# Mutating a minibinder against isopropylmalate/citramalate/homocitrate synthase (LeuA)

The binder covers a patch of LeuA from Nitrososphaerota where an exposed β-strand runs beside helices and short loops. The patch offers aliphatic and aromatic side chains, a few charges, and backbone groups available for hydrogen bonding.

Target sequence, possibly a single domain of the enzyme: MLSIANEVMGDSKLKRLVQLTGFSVSTGIGNMPYAFIKLNIDGDEHTATDYGVGPVDASLNAIQKITGKISETRIKDYNLASISGGSSALCEVTVKVEDAMGNSVSSKSIGEDIVITSVQAVIDGINRLMLKKLLKQKKA

Starting binder, 80 residues: HPSRRRTVTATLEFPVPLPKASDARLLLAVAGTEEFRDGLRAVLRRHGFDPARARVRIENVRSRRDGDRAILTLTLRLEQ

The two are predicted to dock like this:
């Protein structure tokens, strides 16, 4: 979710950083989890695939192949809340991400699937870190 | 409307053949697996909560590797 503070940077520029536009994961008996990721970055389409030890791990490895130096982020905290209420159960994923320079942000996503919701939260965290770095660079 | 609330510490163990990775990345490796969901449901039942009606909030997660196993220590808020 974009805030009023994000609008200082321009809504179109923030929305064009990293957007998840394609996502699939495959798991099975005898197979390592495998992810296909499509990202739109500043209007350009990027794709990658990778394996991992779990569906989220595979997805993050594939994202790292595309995002390069911003993939130096570490996941500092991971919080999961289940919002139950009858027939439609939602999960809430909060992550805290940190870069190698010690900048950190928290991001939250809500969805029905833990895997895609976690991936979305991490991508949002990457975007928030990139915005944070951009704001610091403009202070010259 | 009254609700039950409890904060508990639980240990969940998973057979995850991981390369060396950070504790947070190890947690993400098991998140969304059926084993993780089944573990949370078992914790709920153990503490007298109905998994179909209860809410779980994971307030803290620490993870470590013990050989080919991932060991998660969870601080959980259970509500029903």
């Amino acid at each position: 979710m974009l805030s009023i503070a994000n609008e200082v940077m321009g809504d179109s520029k923030l929305k064009r950083l990293v957007q998840l536009t394609g996502f699939s994961v495959s798991t099975g008996i005898g197979n390592m989890p495998y992810a296909f990721i499509k990202l739109n970055i500043d209007g350009d389409e990027h794709t990658a695939t990778d394996y991992g030890v779990g569906p989220v791990d595979a997805s993050l490895n594939a994202i790292q192949k595309i995002t390069g130096k911003i993939s130096e982020t570490r996941i500092k905290d991971y919080n999961l809340a289940s919002i139950s209420g009858g027939s439609s159960a939602l999960c809430e994923v909060t992550v805290k991400v940190e870069d190698a320079m010690g900048n950190s942000v928290s991001s939250k996503s809500i969805g029905e699937d833990i895997v895609i919701t976690s991936v979305q939260a991490v991508i949002d965290g990457i975007n928030r870190l990139m915005l944070k770095k951009l704001l610091k660079q403009k202070k010259a | 409307h009254p609700s039950r609330r409890r904060t508990v510490t639980a240990t969940l163990e998973f057979p995850v053949p991981l390369p060396k990775a950070s504790d947070a990345r190890l947690l993400l490796a098991v998140a969304g697996t059926e084993e993780f969901r089944d573990g949370l449901r078992a914790v709920l039942r153990r503490h007298g909560f109905d998994p179909a009606r209860a809410r779980v909030r994971i307030e803290n997660v620490r993870s470590r590797r013990d050989g080919d196993r991932a060991i998660l220590t969870l601080t959980l808020r259970l509500e029903q």

At the outset, the binder's first helix lays L27 and L28 against target Y78, with L28 also reaching V56, L60 and I75. Binder R25 forms a salt bridge with target D57, and F36, in the second helix, rests against target L80. The binder's second strand pairs with the target's strand at L80 and S82.

All structures and binding effects described here come from calculation rather than experiment. Each variant is compared with its parent, the best design up to that point. Mutations always refer to the binder.

## 1. A24D

A24D leaves predicted binding about the same. The alanine, in the first helix, only grazes target K76, and the aspartate finds no lasting partner despite that nearby positive charge. Binder R25 also loses its hydrogen bond to target N61, at no evident cost. The parent is kept.

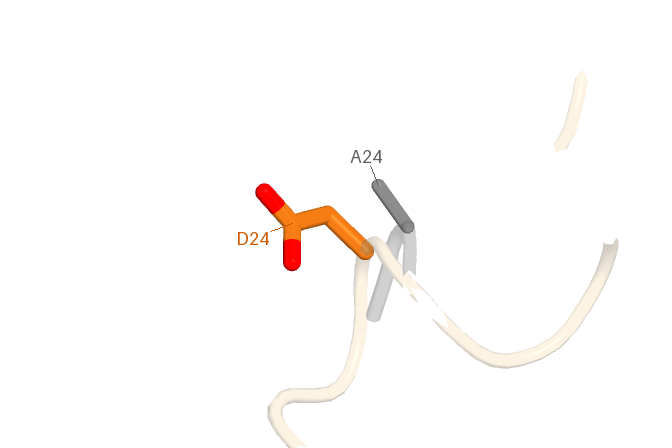
A24D, with the old binder overlaid on the new pose; close-ups show the old side chain in gray, the new one in orange and target residues in blue, though none is near enough to draw here. Only one of the repeated predictions is pictured each time, with dashes for its possible hydrogen bonds; a bond that most other predictions lack is treated as absent in the text.

## 2. L27F

With L27F, the design is a poorer predicted binder. The leucine lies against target Y78 from the first helix. Phenylalanine could in principle stack with a tyrosine, but this variant has no reliable modelled pose, so a poor fit of the rigid ring is only an inference. Leucine stays.

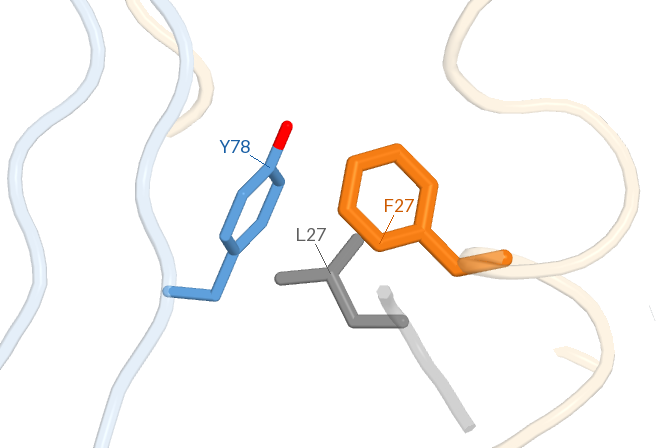
L27F with target Y78.

## 3. I58V

I58V gives a better predicted binder and becomes the parent. In the second strand, isoleucine makes backbone hydrogen bonds with target N79 and L80 and nestles against the L80 side chain. Valine keeps only the backbone bond to L80. It retains the β-branching that suits a strand while being a carbon smaller, but the contacts do not explain the gain.

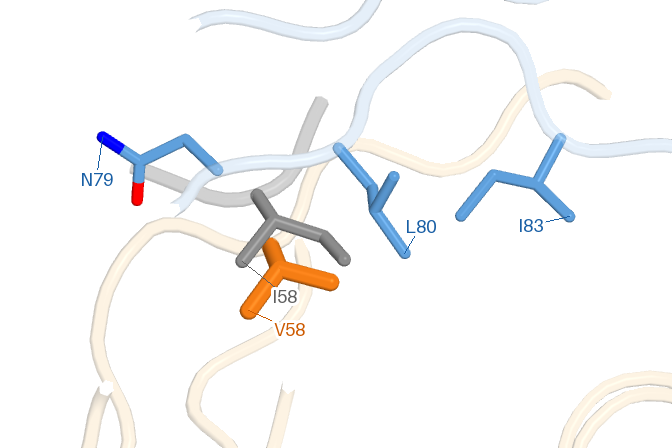
I58V with target N79, L80 and I83.

## 4. L27W

The L27W variant is a much poorer predicted binder and is discarded. Tryptophan replaces the leucine that meets target Y78, and again no dependable pose emerges. Both aromatic replacements lose ground, the larger one more, which suggests that space here is limited.

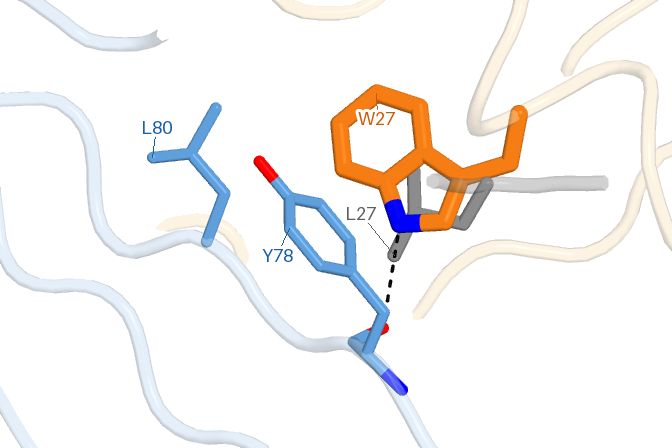
L27W with target Y78 and L80.

## 5. G32L

G32L makes a far poorer predicted binder. The glycine sits in the loop after the first helix, just brushing target P55, I114 and V115. The leucine variant cannot be placed with confidence. A side chain may crowd this close approach, or the loop may need backbone angles that glycine adopts most easily. The parent stands.

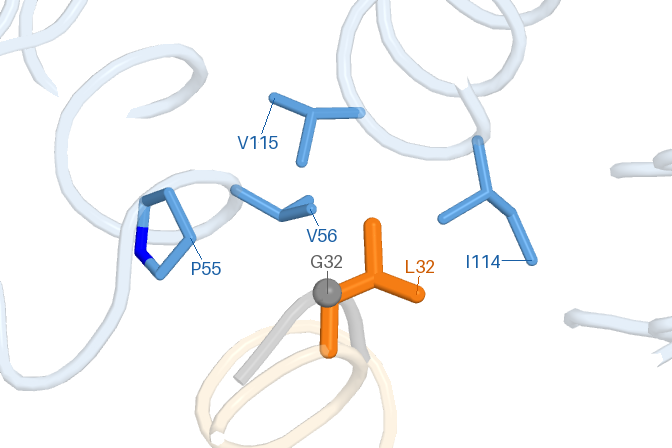
G32L with target P55, V56, I114 and V115.

## 6. V56Y

A better predicted binder results from V56Y. The binder's valine contributes through its backbone, which hydrogen-bonds to target S82 and I83. Tyrosine gives up the I83 bond but strengthens the ties to S82 with further hydrogen bonding, and it spreads over L80, A81 and S82. Nearby, binder A52 gains a backbone bond with target G86, and binder R55 meets target S84.

The broad ring probably helps by covering strand surface that valine cannot reach. V56Y joins I58V in the parent.

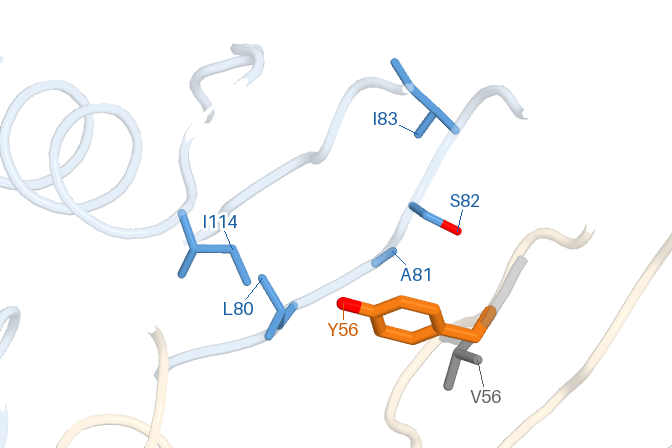
V56Y with target L80, A81, S82, I83 and I114.

## 7. R55E

R55E is neither a better nor a poorer predicted binder. Both side chains lie along target I83 and S84 from the second strand, and glutamate adds a hydrogen bond to the S84 backbone. Elsewhere, binder R25 gains contact with target I75, while binder A52 loses its bond to target G86. Tolerance of a charge reversal suggests that the sign matters little here. Arginine is retained.

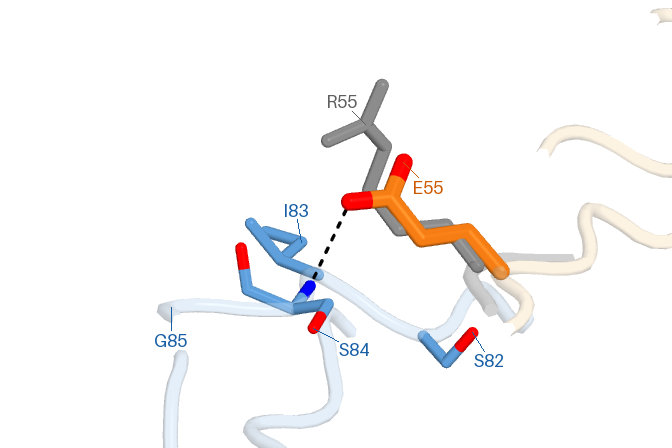
R55E with target S82, I83, S84 and G85.

## 8. Y56Q

Y56Q yields a much poorer predicted binder and is set aside. Glutamine preserves the backbone pairing with target S82 but loses the tyrosine's additional hydrogen bond and its cover of L80, A81 and S82. Binder L28 and R55 also part from target I75 and S84, respectively, although binder A29 reaches target V53. Like valine, glutamine leaves the strand surface uncovered, supporting the inference that the ring's packing matters.

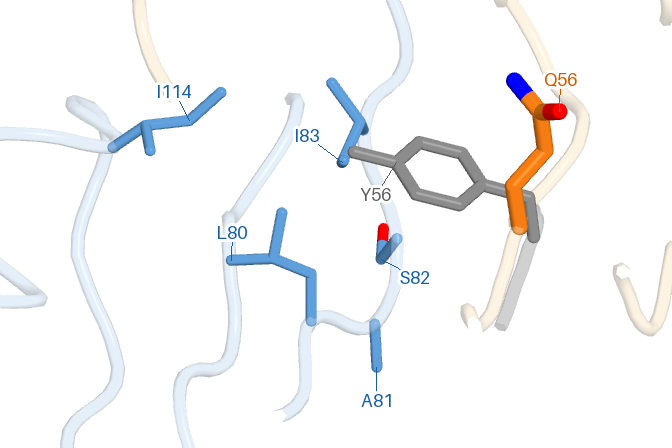
Y56Q with target L80, A81, S82, I83 and I114.

## 9. G32W

Carrying G32W, the design is a far poorer predicted binder. Unlike glycine, tryptophan presses against target T27 and P55. However, binder L28 loses target I75, A31 loses target Y78, and F36 loses target L80. The bulk appears to pry neighboring residues off the surface, an explanation that would also fit G32L. Glycine remains.

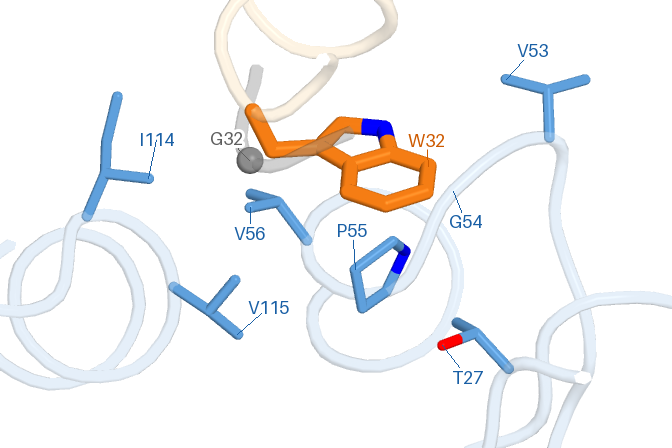
G32W with target T27, V53, G54, P55, V56, I114 and V115.

## 10. L28I

L28I is a better predicted binder than its parent and is carried forward. This first-helix residue occupies a largely hydrophobic site. Isoleucine keeps leucine's contacts with target V56, L60 and Y78 and exchanges I75 for D57. Binder L27 now also reaches target N79, and binder A31 reaches target V56. Because the two side chains are isomers, the gain probably reflects shape: moving the branch toward the backbone may seat the helix more snugly.

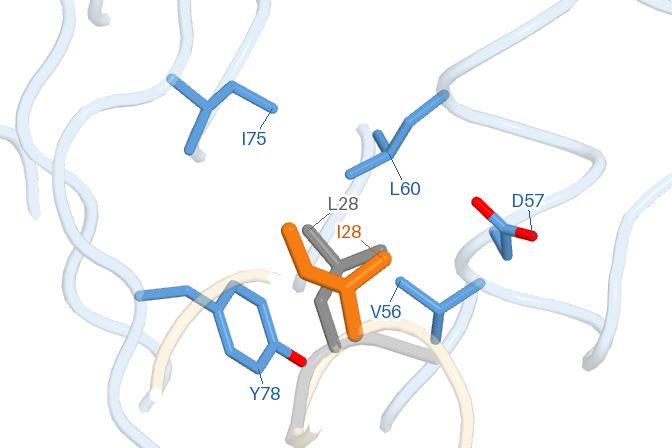
L28I with target V56, D57, L60, I75 and Y78.

## 11. A31V

The mutation A31V produces a poorer predicted binder. Alanine, in the loop after the first helix, touches target V56 and Y78, and valine extends this to L80 and I114. Meanwhile, binder L27 loses target N79, and binder Y56 loses its contact with target A81 and a hydrogen bond to S82. The added bulk seems to win local contacts at the expense of the wider fit, and alanine is kept.

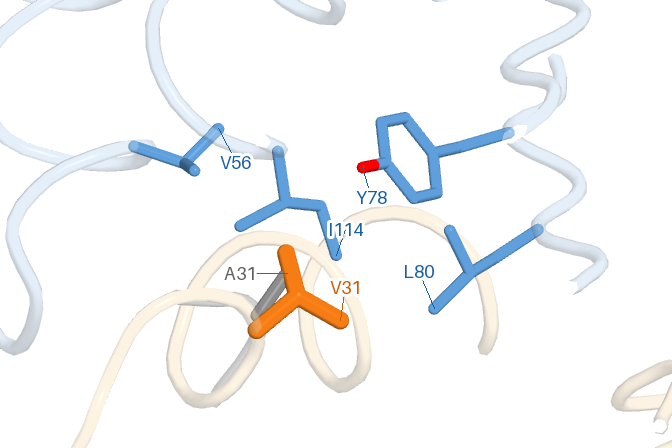
A31V with target V56, Y78, L80 and I114.

## 12. A52V

Predicted binding is essentially unchanged by A52V. The alanine, in the loop before the second strand, has a backbone hydrogen bond with target G86. Valine loses it and merely skims target S87, so that bond appears dispensable. The parent is not replaced.

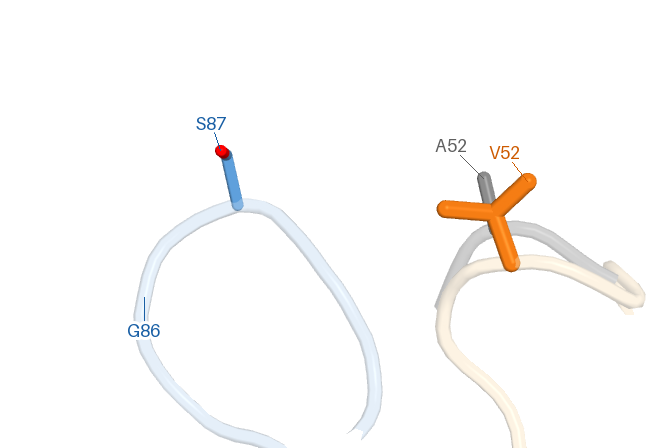
A52V with target G86 and S87.

## 13. I28K

I28K creates a much poorer predicted binder. Lysine still reaches target V56, L60 and Y78, but its contact with D57 becomes a backbone hydrogen bond, with no salt bridge. Binder A24 also loses contact with target Y78. The likely cost is placing a charged amine among nonpolar groups that leucine and isoleucine suit better. Isoleucine stays.

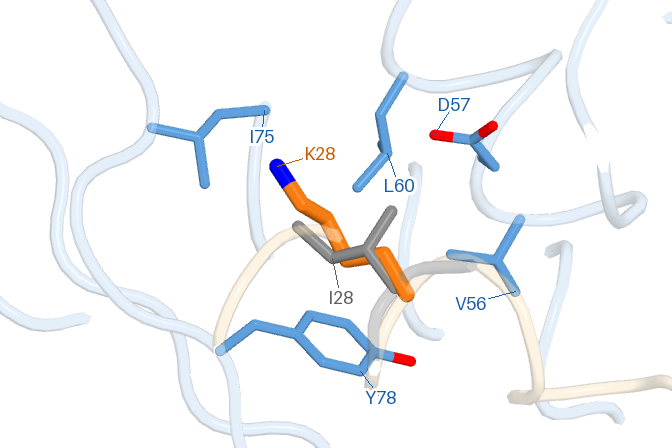
I28K with target V56, D57, L60, I75 and Y78.

## 14. A52E

The A52E variant is about as good a predicted binder as the parent, which is retained. Glutamate keeps alanine's backbone bond to target G86 and adds nothing. A main-chain bond does not require a particular side chain, and the new charge probably faces solvent.

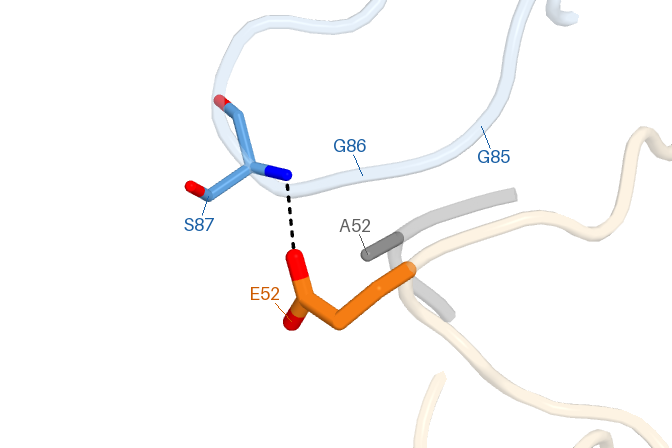
A52E with target G85, G86 and S87.

## 15. R53K

R53K makes no appreciable difference to predicted binding. In the same binder loop, arginine and lysine both have only glancing contact with target G85 and G86. The swap conserves charge and has no firm interaction to disturb. Arginine remains.

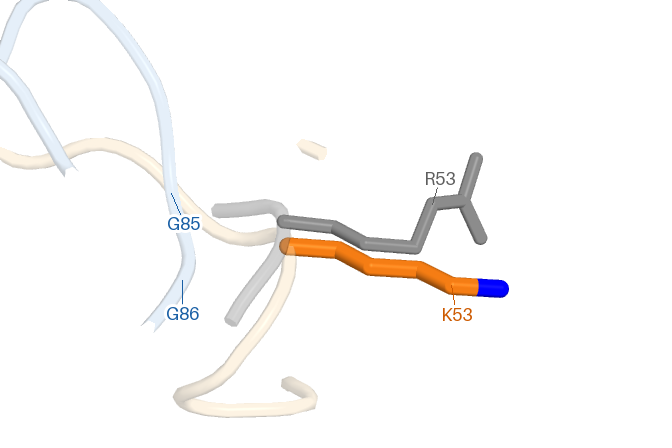
R53K with target G85 and G86.

## 16. A52L

With A52L, predicted binding stays level and the parent stands. Leucine holds the same backbone bond to target G86 as alanine and gains no hydrophobic contact. Branched, acidic and larger nonpolar replacements all fare alike, suggesting that this side chain contributes little.

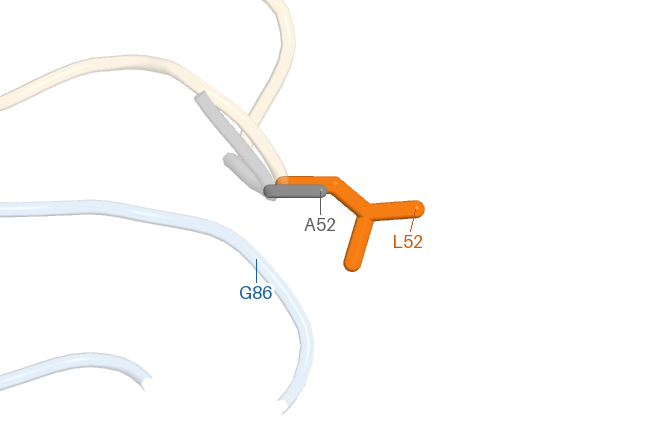
A52L with target G86.

## 17. P15R

P15R gives a better predicted binder and is adopted as the parent. Neither proline nor arginine at this first-strand position holds a steady contact with the target. Elsewhere, binder P17 gains contact with target V53 and binder V58 with target L80, while binder A24 and L27 lose target Y78 and N79, respectively.

The effect is presumably indirect. Replacing proline restores a backbone NH and frees the chain, which may let the adjoining loop settle, but the contacts do not establish the cause.

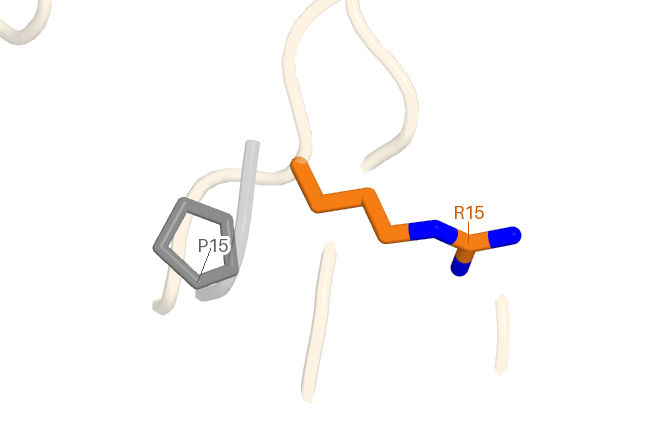
P15R, with the old binder overlaid on the new pose and no target residue near enough to draw.

## 18. R25H

A poorer predicted binder follows from R25H. Arginine reaches from the first helix to form a salt bridge with target D57, whereas the shorter, mostly neutral histidine only grazes target I75. Binder L18 and A29 also lose target V53. New contacts of binder L27, T33 and F36 with target N79, P55 and I114, respectively, do not compensate. The lost charge pair is a plausible cause, and arginine is kept.

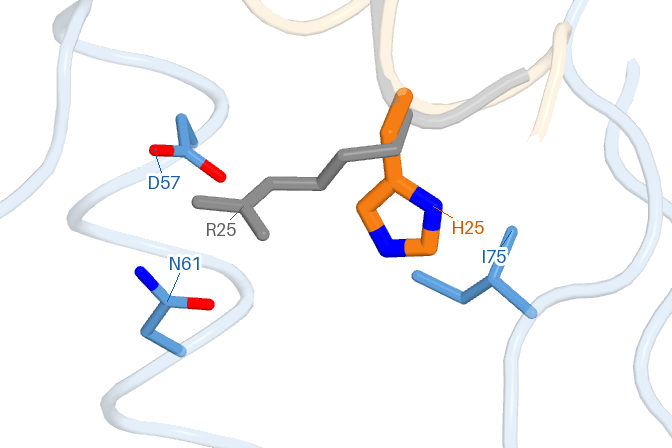
R25H with target D57, N61 and I75.

## 19. F36E

The F36E variant is a far poorer predicted binder and is not taken forward. From the second helix, phenylalanine lies against target L80. Glutamate loses that contact and comes only loosely near target I114. A carboxylate is costly to strip of water beside these aliphatic residues, and removing the ring may also weaken the binder's own core.

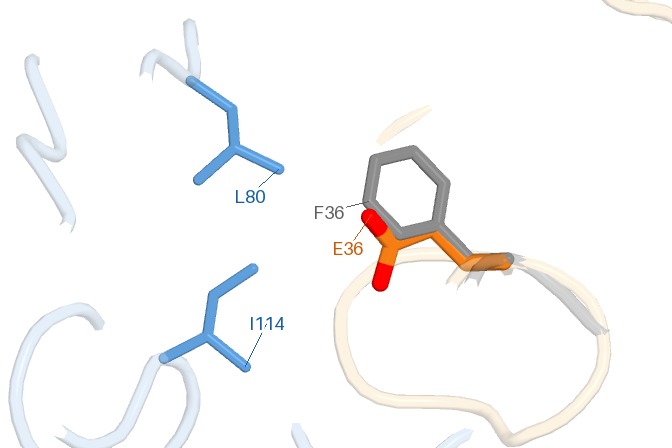
F36E with target L80 and I114.

## The final design

The best design combines I58V, V56Y, L28I and P15R. It is a far better predicted binder than the starting sequence, and its interface is modelled with confidence.

Final sequence: HPSRRRTVTATLEFRVPLPKASDARLLIAVAGTEEFRDGLRAVLRRHGFDPARARYRVENVRSRRDGDRAILTLTLRLEQ

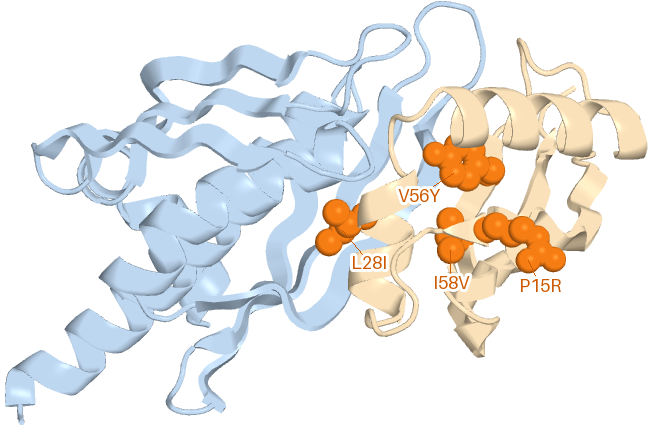
The final complex, with the target in pale blue, the binder in pale orange and the side chains that differ from the start as orange spheres.

## What this target wants from a binder

The predictions favor a closely fitted hydrophobic contact beside a paired β-strand. In the binder's first helix, position 28 does best with isoleucine against target V56, D57, L60 and Y78. Position 27 prefers leucine to an aromatic ring beside target Y78, and arginine at 25 supplies the salt bridge to target D57. Phenylalanine at 36 covers target L80.

Along the binder's second strand, the predictions favor tyrosine at 56 over target L80, A81 and S82, and valine at 58, whose backbone bonds to target N79 and L80. Binder R57 pairs with target E92, though its importance is untested. Away from direct contact, arginine is preferred to proline at 15, while positions 24, 52, 53 and 55 tolerate the substitutions tried.

The changes to avoid are added bulk at binder A31 and G32, charge at 28 or 36, and loss of the ring at 56 or the salt bridge at 25. In these models, a side chain that reaches more of the target can still lower predicted binding when its neighbors lose their fit.